# Side-chain preferences at a modelled nanobody interface with dynein light chain roadblock

The surface covered by the nanobody lay where the N-terminal helix of dynein light chain roadblock, from Rhabditida, met the protein's β-sheet. The strands presented mostly nonpolar side chains, while the helix and neighboring loops added polar and charged groups. All structures and effects on binding described here were predictions rather than measurements, and they may be mistaken.

Target sequence: MDVEETVKRMQSQKGVTGVVIMDSLGRAIRSTLNDEETVKHTSLLRQLCDKAKSVTKELDSSNDVHFLRLKTSKNEIMVAPDRDYMVVVIYDKSS

Starting nanobody sequence: QWQLVESGGGLVQAGGSLRLSCTASGFTISDYAMAWYRQTAGNEREWVAFIETDGQANYAKSVKGRFTISRDNAKNTVYLQMNSLKPEDTAVYYCATGPLILLLLGRGDYWGQGTPVTVSS

Residues were numbered sequentially along each chain, without an antibody numbering scheme. On the target, Arg9, Met10 and Ser12 lay in the helix, with Gln13 and Lys14 in the loop after it. Met78 through Asp82, Val87, Val89 and Tyr91 belonged to strands, and His66 and Phe67 to another loop.

The starting nanobody engaged this surface mainly through its third complementarity-determining region (CDR3), where Pro99, Leu100, Ile101, Leu102, Leu104 and Leu105 supplied packing contacts. Its Arg107 and Asp109 hydrogen-bonded to the target's Pro81 backbone and His66, respectively. From the framework, Trp47 rested on target Arg9, and Glu44 formed a salt bridge with target Arg83. Each mutant was made from, and compared with, the working design, meaning the highest-ranked sequence up to that point.

## 1. Ile101Phe

Ile101Phe, in CDR3, was favored by the calculation and gave the new working design. Isoleucine had contacted target Phe67, Met78, Ala80 and Val89; phenylalanine exchanged Phe67 for Val79 and kept the rest. The binder's Pro99 also left Phe67, while its Phe50 and Asn58 reached target Ser12 and its Glu52 hydrogen-bonded to the Lys14 backbone. The gain may have reflected either the ring's fit against the nonpolar strands or the closer engagement of CDR2.

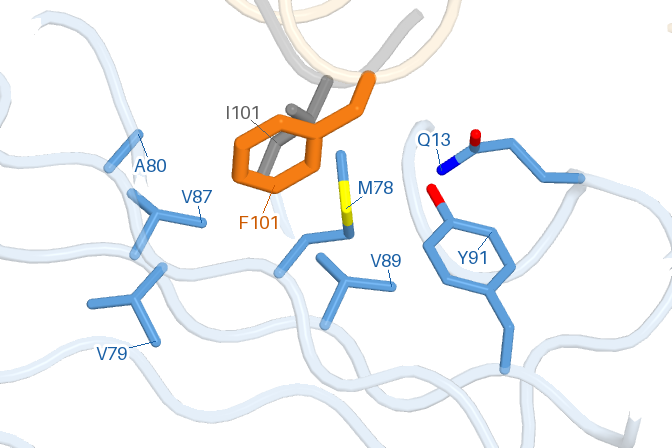
Ile101Phe, with the old side chain in gray, the new one in orange and target residues, including Met78, Val79, Ala80 and Val89, in blue. Each close-up shows one of several predicted models, with close polar atoms joined by dashes; the discussion ignores those that don't recur across predictions.

## 2. Leu100Asn + Phe101Ile + Asp109Glu

The CDR3 combination Leu100Asn + Phe101Ile + Asp109Glu was predicted to boost binding and was carried forward. Asn100 hydrogen-bonded to target Gln13, against which leucine had only packed. The restored Ile101 kept the ring's partners and added target Met10 and Val87. Glu109 grazed target His66 and Phe67, whereas Asp109 had by then lacked a stable partner.

Elsewhere, the binder's Gln56 and Asn58 gained hydrogen bonds to target Ser12 and Pro99 regained Phe67, although Glu44 lost its salt bridge and Phe50 left Ser12. Pairing one amide with another at position 100 plausibly helped, but no substitution could be credited separately.

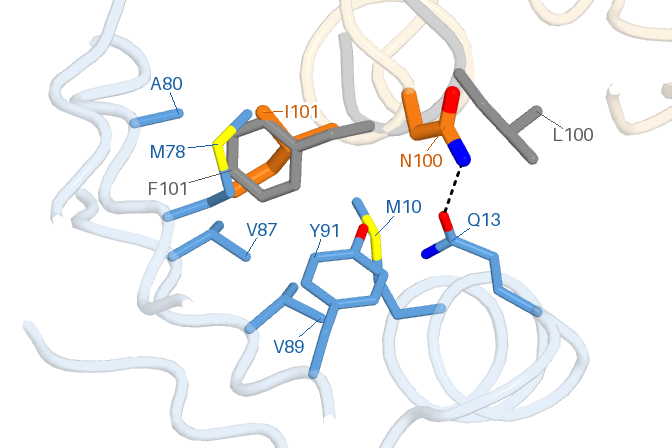
Phe101Ile and Leu100Asn beside target Met10, Gln13, Met78, Ala80, Val87 and Val89.

## 3. Asn58Gly

The calculation disfavored Asn58Gly, and asparagine was retained. This CDR2 side chain had hydrogen-bonded to target Ser12, whereas glycine made no lasting contact. Loss of that bond was the simplest explanation, although glycine may also have loosened the local backbone.

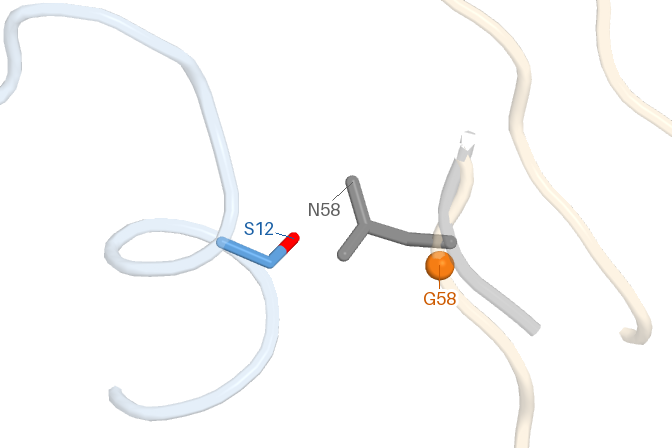
Asn58Gly beside target Ser12.

## 4. Asp54Asn + Asn100Phe + Ile101Asn

Asp54Asn + Asn100Phe + Ile101Asn was computed to be strongly unfavorable and was set aside. In the working design, Asp54 of CDR2 formed a salt bridge with target Lys14, Asn100 bonded to target Gln13, and Ile101 covered the nonpolar strands. The mutant could not be placed reliably on the target, so its contacts were unknown. Removing a charge, a hydrogen-bonding amide and a hydrophobic anchor could each have contributed.

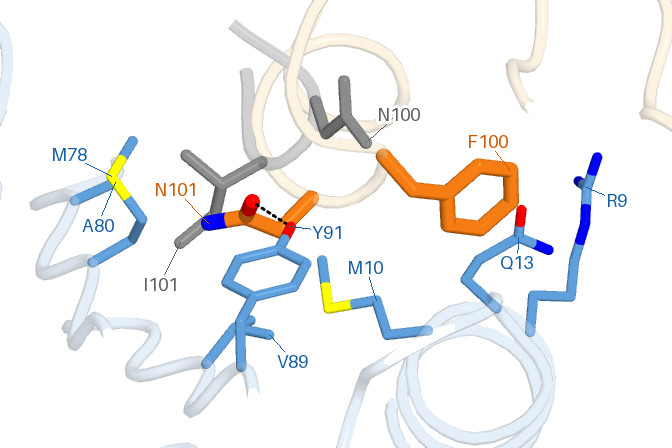
Ile101Asn and Asn100Phe with target Met10, Gln13, Met78, Ala80 and Val89.

## 5. Gln56His

Gln56His, in CDR2, was computed to be favorable, and this mutant became the working design. Histidine preserved glutamine's hydrogen bond to the backbone of target Ser12 and also lay against Lys14. The imidazole ring probably suited this site because it offered both a polar nitrogen and a flat face for lysine's methylene chain.

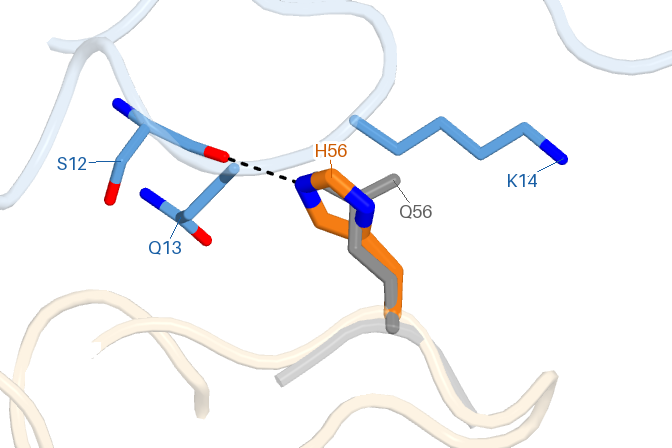
Gln56His alongside target Ser12, Gln13 and Lys14.

## 6. Glu52Asp + Asn100Glu + Ile101Leu

Glu52Asp + Asn100Glu + Ile101Leu was predicted to diminish binding greatly and was not kept. Glu52 had packed against target Gln13 and Lys14 and bonded to the latter's backbone, but the shorter aspartate held neither. Glu100 only brushed target Gln13 and Tyr91, and Leu101 gained Gln13 while losing Val79, Ala80 and Val87. The binder's Asp54 salt bridge and part of Asn58's hold on target Ser12 also disappeared. Changes in reach and branching apparently mattered, though their effects could not be separated.

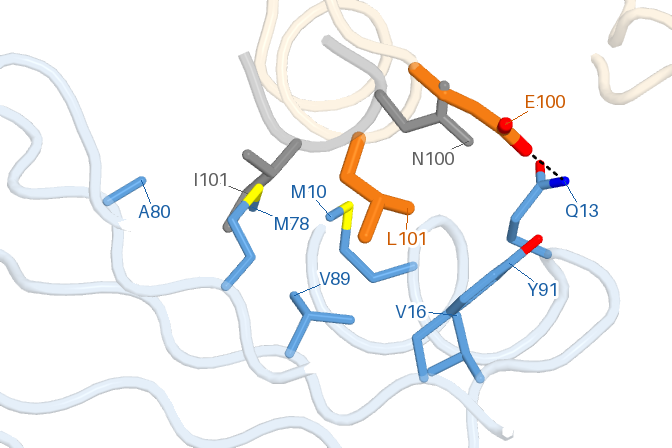
Ile101Leu and Asn100Glu near target Met10, Gln13, Met78, Val89 and Tyr91.

## 7. Leu104Ala

Leu104Ala was strongly disfavored by the calculation, so leucine stayed. It had lain across target Arg9, Met10 and Gln13, with a hydrogen bond from its backbone to Arg9. Alanine kept that bond but packed only against Met10. The binder's Asn100, Leu102 and Leu105 also lost contacts with target Gln13, His66 and Val87, respectively, suggesting that Leu104 helped to seat the surrounding CDR3.

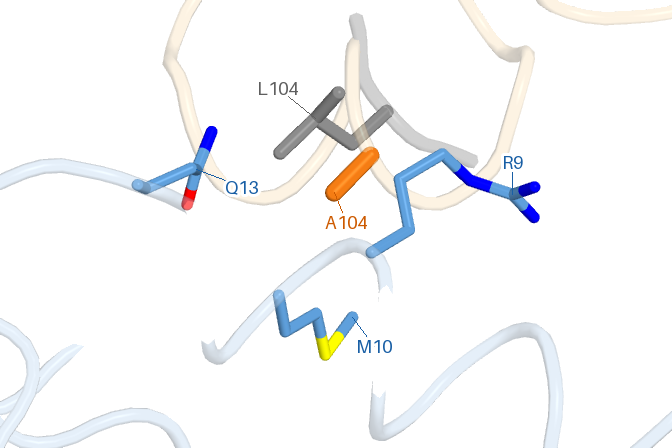
Leu104Ala against target Arg9, Met10 and Gln13.

## 8. Leu105Ile

The CDR3 substitution Leu105Ile was predicted to diminish binding and was dropped. Leucine had touched target Met10, Asp82 and Val87, whereas isoleucine retained only Asp82, and the binder's Ile101 lost Met10 as well. Because the two side chains are isomers, the cost probably came from shape: branching nearer the backbone left less bulk toward the nonpolar partners.

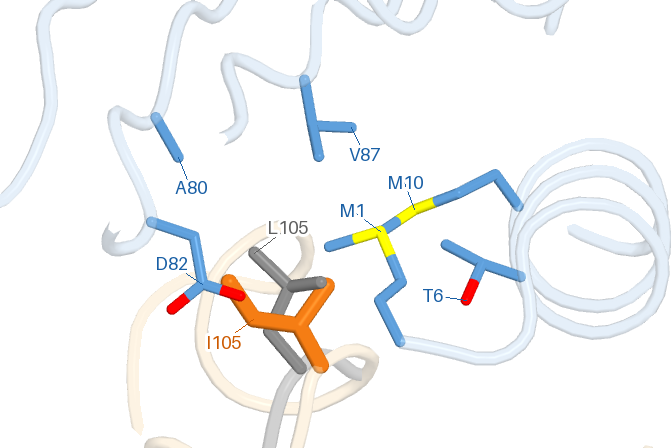
Leu105Ile among target residues including Met10, Asp82 and Val87.

## 9. Pro99Trp

Pro99Trp was computed to be highly unfavorable, leaving the working design unchanged. Proline had rested on target Phe67, and with tryptophan no dependable arrangement of the complex emerged. The indole may have been too large, or CDR3 may have relied on proline's restricted backbone; no modelled contacts could distinguish these possibilities.

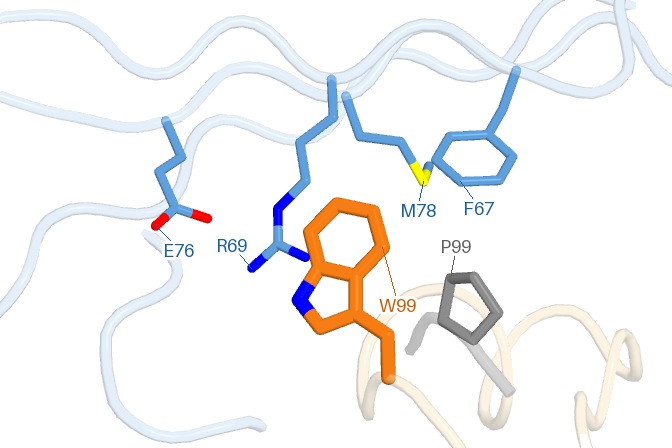
Pro99Trp with target Phe67, Arg69, Glu76 and Met78.

## 10. His56Asp + Asn100Glu + Leu104Ile

The calculation heavily disfavored His56Asp + Asn100Glu + Leu104Ile, and none of these was adopted. Asp56 lost histidine's contacts with target Ser12 and Lys14, and Glu100 traded the Gln13 hydrogen bond for marginal contact with target Gln13 and Tyr91. Ile104 kept leucine's packing partners but not its backbone bond to target Arg9. The binder's Asn58 also loosened from Ser12, and Ile101 left target Val79. Together, these losses suggested an erosion of polar contacts around the end of the helix.

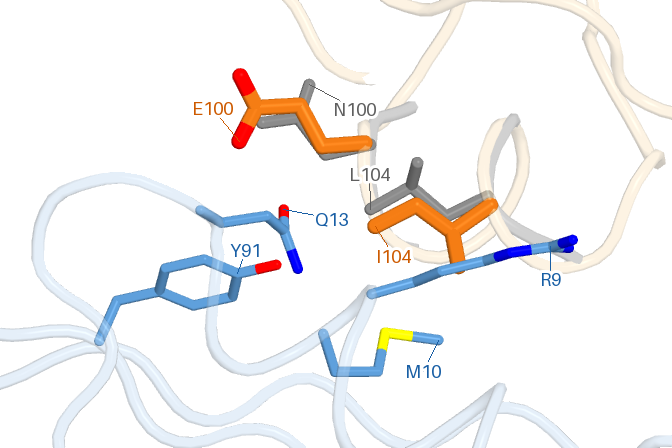
Leu104Ile and Asn100Glu beside target Arg9, Met10, Gln13 and Tyr91.

## 11. Phe50Val + Glu52Leu + Leu102Thr

Phe50Val + Glu52Leu + Leu102Thr was predicted to diminish binding sharply and was discarded. Val50 no longer reached target Gln13, while Leu52 touched Gln13 but lost Lys14, having no side-chain group to bond with its backbone. Thr102 kept target Phe67 but lost His66. The binder's Asp54 and Arg107 gave up salt bridges to target Lys14 and Asp82, and Asn58 lost its bond to the Ser12 backbone. A new hydrogen bond from Glu109 to target His66 apparently could not offset losses spread over both binder loops.

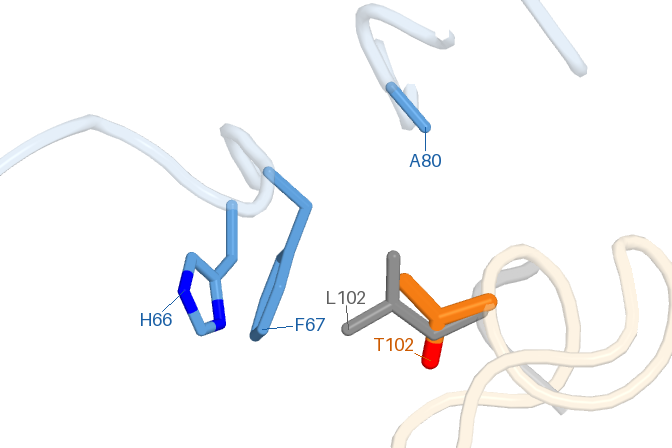
Leu102Thr near target His66, Phe67 and Ala80.

## 12. Leu105Trp

Leu105Trp was computed to be very unfavorable and was not retained. Tryptophan kept leucine's partners, added target Met1, Thr6, Ile21 and Tyr85, and hydrogen-bonded to Asp82. Other CDR3 residues gained contacts too. In CDR2, however, Glu52 lost its packing on target Gln13 and its bond to the Lys14 backbone, and Asp54 lost its salt bridge. Accommodating the indole may have shifted the nanobody, enlarging one part of the interface at the expense of another.

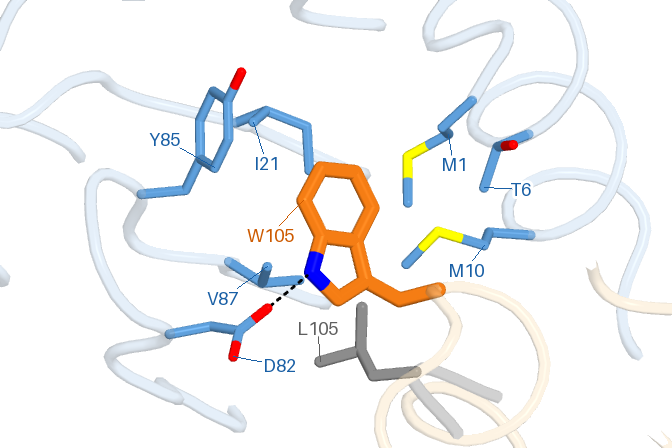
Leu105Trp with target Met1, Thr6, Met10, Ile21, Asp82, Tyr85 and Val87.

## 13. Leu104Ile

On its own, Leu104Ile was disfavored by the calculation, and the working design stood. Isoleucine still packed against target Arg9, Met10 and Gln13, but the backbone hydrogen bond to Arg9 vanished, as in mutant 10. Alanine had preserved that bond, so β-branching plausibly disturbed the backbone geometry. The larger penalty in mutant 10 suggested that its other substitutions had added to the cost.

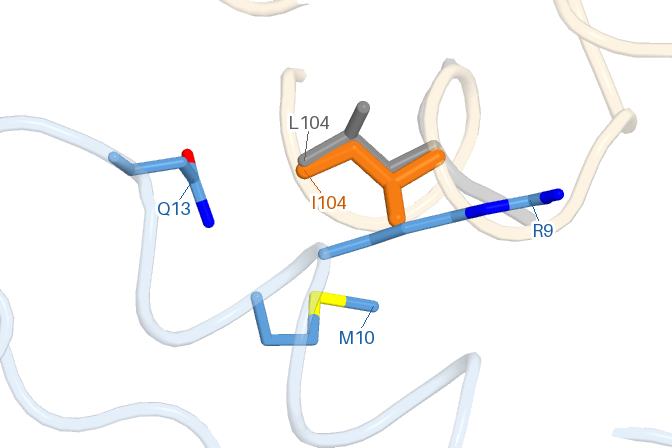
Leu104Ile against target Arg9, Met10 and Gln13.

## 14. Glu52Gln + Asn100Ser + Leu104His

Glu52Gln + Asn100Ser + Leu104His was predicted to diminish binding substantially and was set aside. Gln52 kept its interactions with target Lys14 but lost Gln13, and Ser100 bonded to target Tyr91 instead of Gln13. His104 preserved leucine's contacts and added a hydrogen bond to Gln13, while the binder's Ile101 lost target Met10. These modest changes did not readily explain so large a penalty. Removing a negative charge near lysine, or partly burying a polar ring, might have contributed.

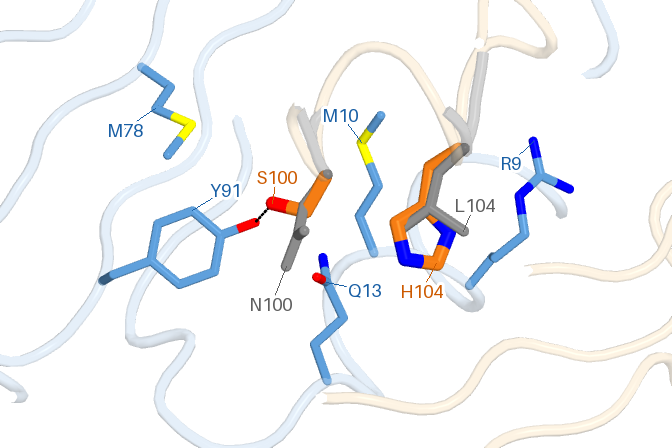
Leu104His and Asn100Ser with target Arg9, Met10, Gln13, Met78 and Tyr91.

## 15. Ile101Tyr

The calculation strongly disfavored Ile101Tyr, and isoleucine remained. It had contacted target Met10, Met78, Val79, Ala80, Val87 and Val89, whereas the tyrosine mutant yielded no trustworthy binding geometry. Since phenylalanine had been favored here, an aromatic ring alone was an unlikely cause. The hydroxyl may have been poorly accommodated on this nonpolar patch, although the surrounding binder sequence had also changed since mutant 1.

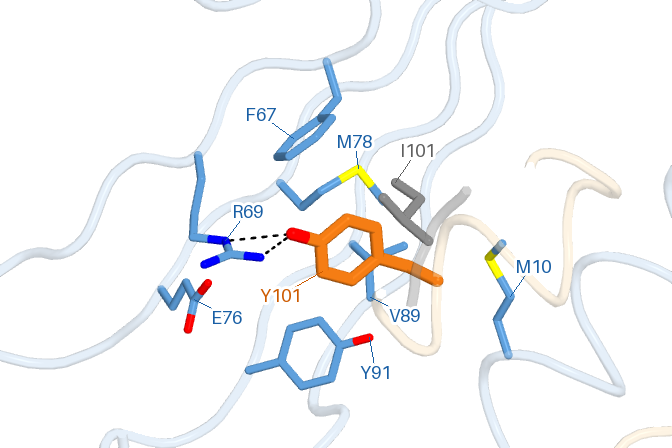
Ile101Tyr among target residues including Met10, Phe67, Met78, Val89 and Tyr91.

## 16. Phe50Ser

Phe50Ser, in CDR2, was computed to be unfavorable and was not carried forward. The phenyl ring had leaned on target Gln13, but serine found no consistent partner. The binder's Glu52 also lost Gln13, Asn58 lost its bond to the target's Ser12 backbone, and Ile101 left Val79. The ring therefore seemed to support neighboring contacts as well as making its own.

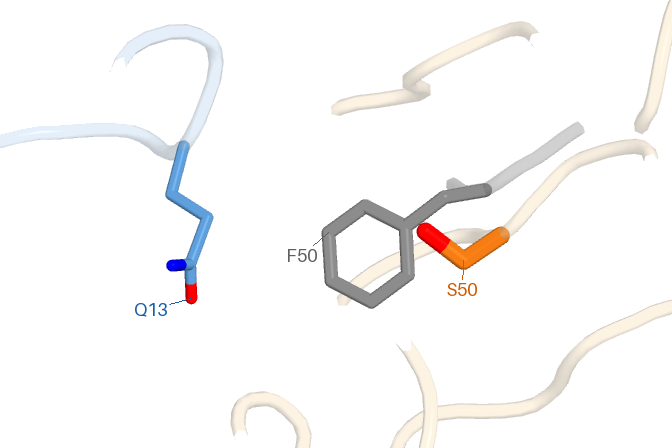
Phe50Ser beside target Gln13.

## 17. Leu105Pro

Leu105Pro was predicted to diminish binding severely, and leucine was kept. It had spanned target Met10, Asp82 and Val87, but the proline complex was too uncertain for contacts to be assigned. Proline has less reach, lacks a backbone amide hydrogen and restricts the chain, any of which could have disrupted this part of CDR3.

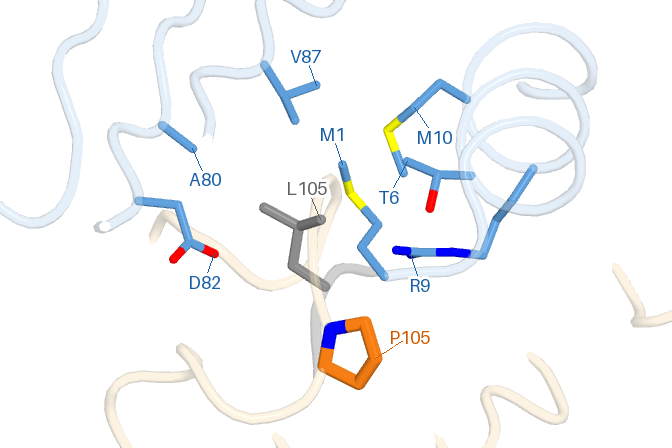
Leu105Pro near target residues including Met10, Asp82 and Val87.

## 18. Asn58Asp

Asn58Asp was disfavored by the calculation and was dropped. Asparagine had packed against target Ser12 and bonded to both its side chain and its backbone. Aspartate retained all but the backbone bond, and the binder's Ile101 lost target Val79. This was consistent with a need for asparagine's amide as a donor, since a carboxylate can accept a hydrogen bond from serine but cannot donate one to a carbonyl.

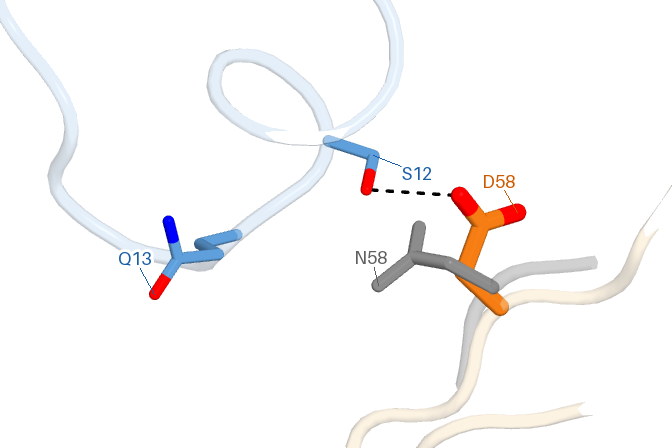
Asn58Asp alongside target Ser12 and Gln13.

## 19. Ile101Glu

Ile101Glu was computed to be strongly unfavorable and was not adopted. Glutamate retained target Met10, Met78 and Val89 and gained packing and a hydrogen bond with Tyr91, but lost Val79, Ala80 and Val87. The binder's Leu102 also left target His66. The new bond probably could not repay the cost of removing a carboxylate from water into largely nonpolar surroundings.

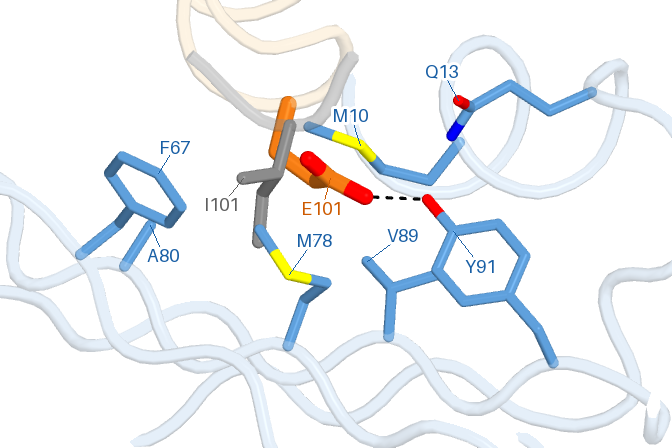
Ile101Glu with target residues including Met10, Met78, Ala80, Val89 and Tyr91.

## The resulting design and the preferences of the target

The highest-ranked design was mutant 5, which differed from the start by Gln56His + Leu100Asn + Asp109Glu. It was strongly favored over the starting nanobody by the calculation, and its interface was modelled with confidence.

Final nanobody sequence: QWQLVESGGGLVQAGGSLRLSCTASGFTISDYAMAWYRQTAGNEREWVAFIETDGHANYAKSVKGRFTISRDNAKNTVYLQMNSLKPEDTAVYYCATGPNILLLLGRGEYWGQGTPVTVSS

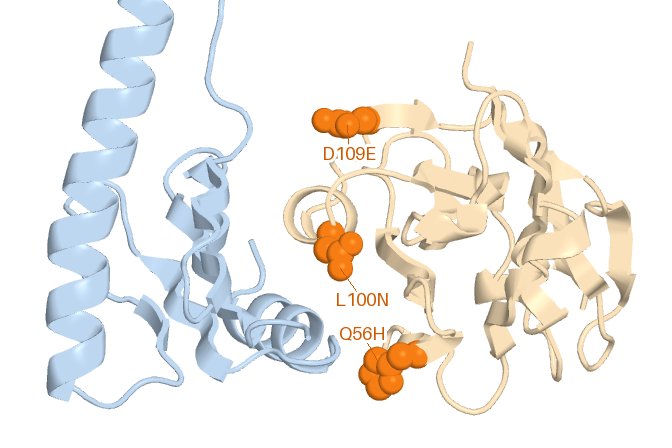
The whole final complex, with the target in pale blue, the binder in pale orange and the side chains that differ from the start as orange spheres.

The predictions favored a hydrophobic CDR3 core fitted between the target's helix and strands. Binder position 101 called for a nonpolar side chain, either isoleucine or, in the starting background, phenylalanine. Leucine was preferred to every alternative tried at 104 and 105. Pro99 and Leu102 covered the target loop around Phe67, while Arg107, which was never varied, bonded to the target backbone at His66 and Pro81 and paired with Asp82.

Around target Ser12, Gln13 and Lys14, the predictions favored well-placed hydrogen-bonding groups with aromatic support. Single substitutions backed the binder's Phe50, His56 and Asn58. Support for acidic Glu52 and Asp54 near the lysine, for Asn100 and for Leu102 came only from combined substitutions, and Glu109 had no clear role.

The changes computed to be worth avoiding were polar or charged groups at binder position 101, truncation or β-branching at 104, β-branching or proline at 105, and tryptophan at 99 or 105. Overall, the predictions favored side chains that filled the nonpolar patch while leaving CDR2 within reach of its polar partners.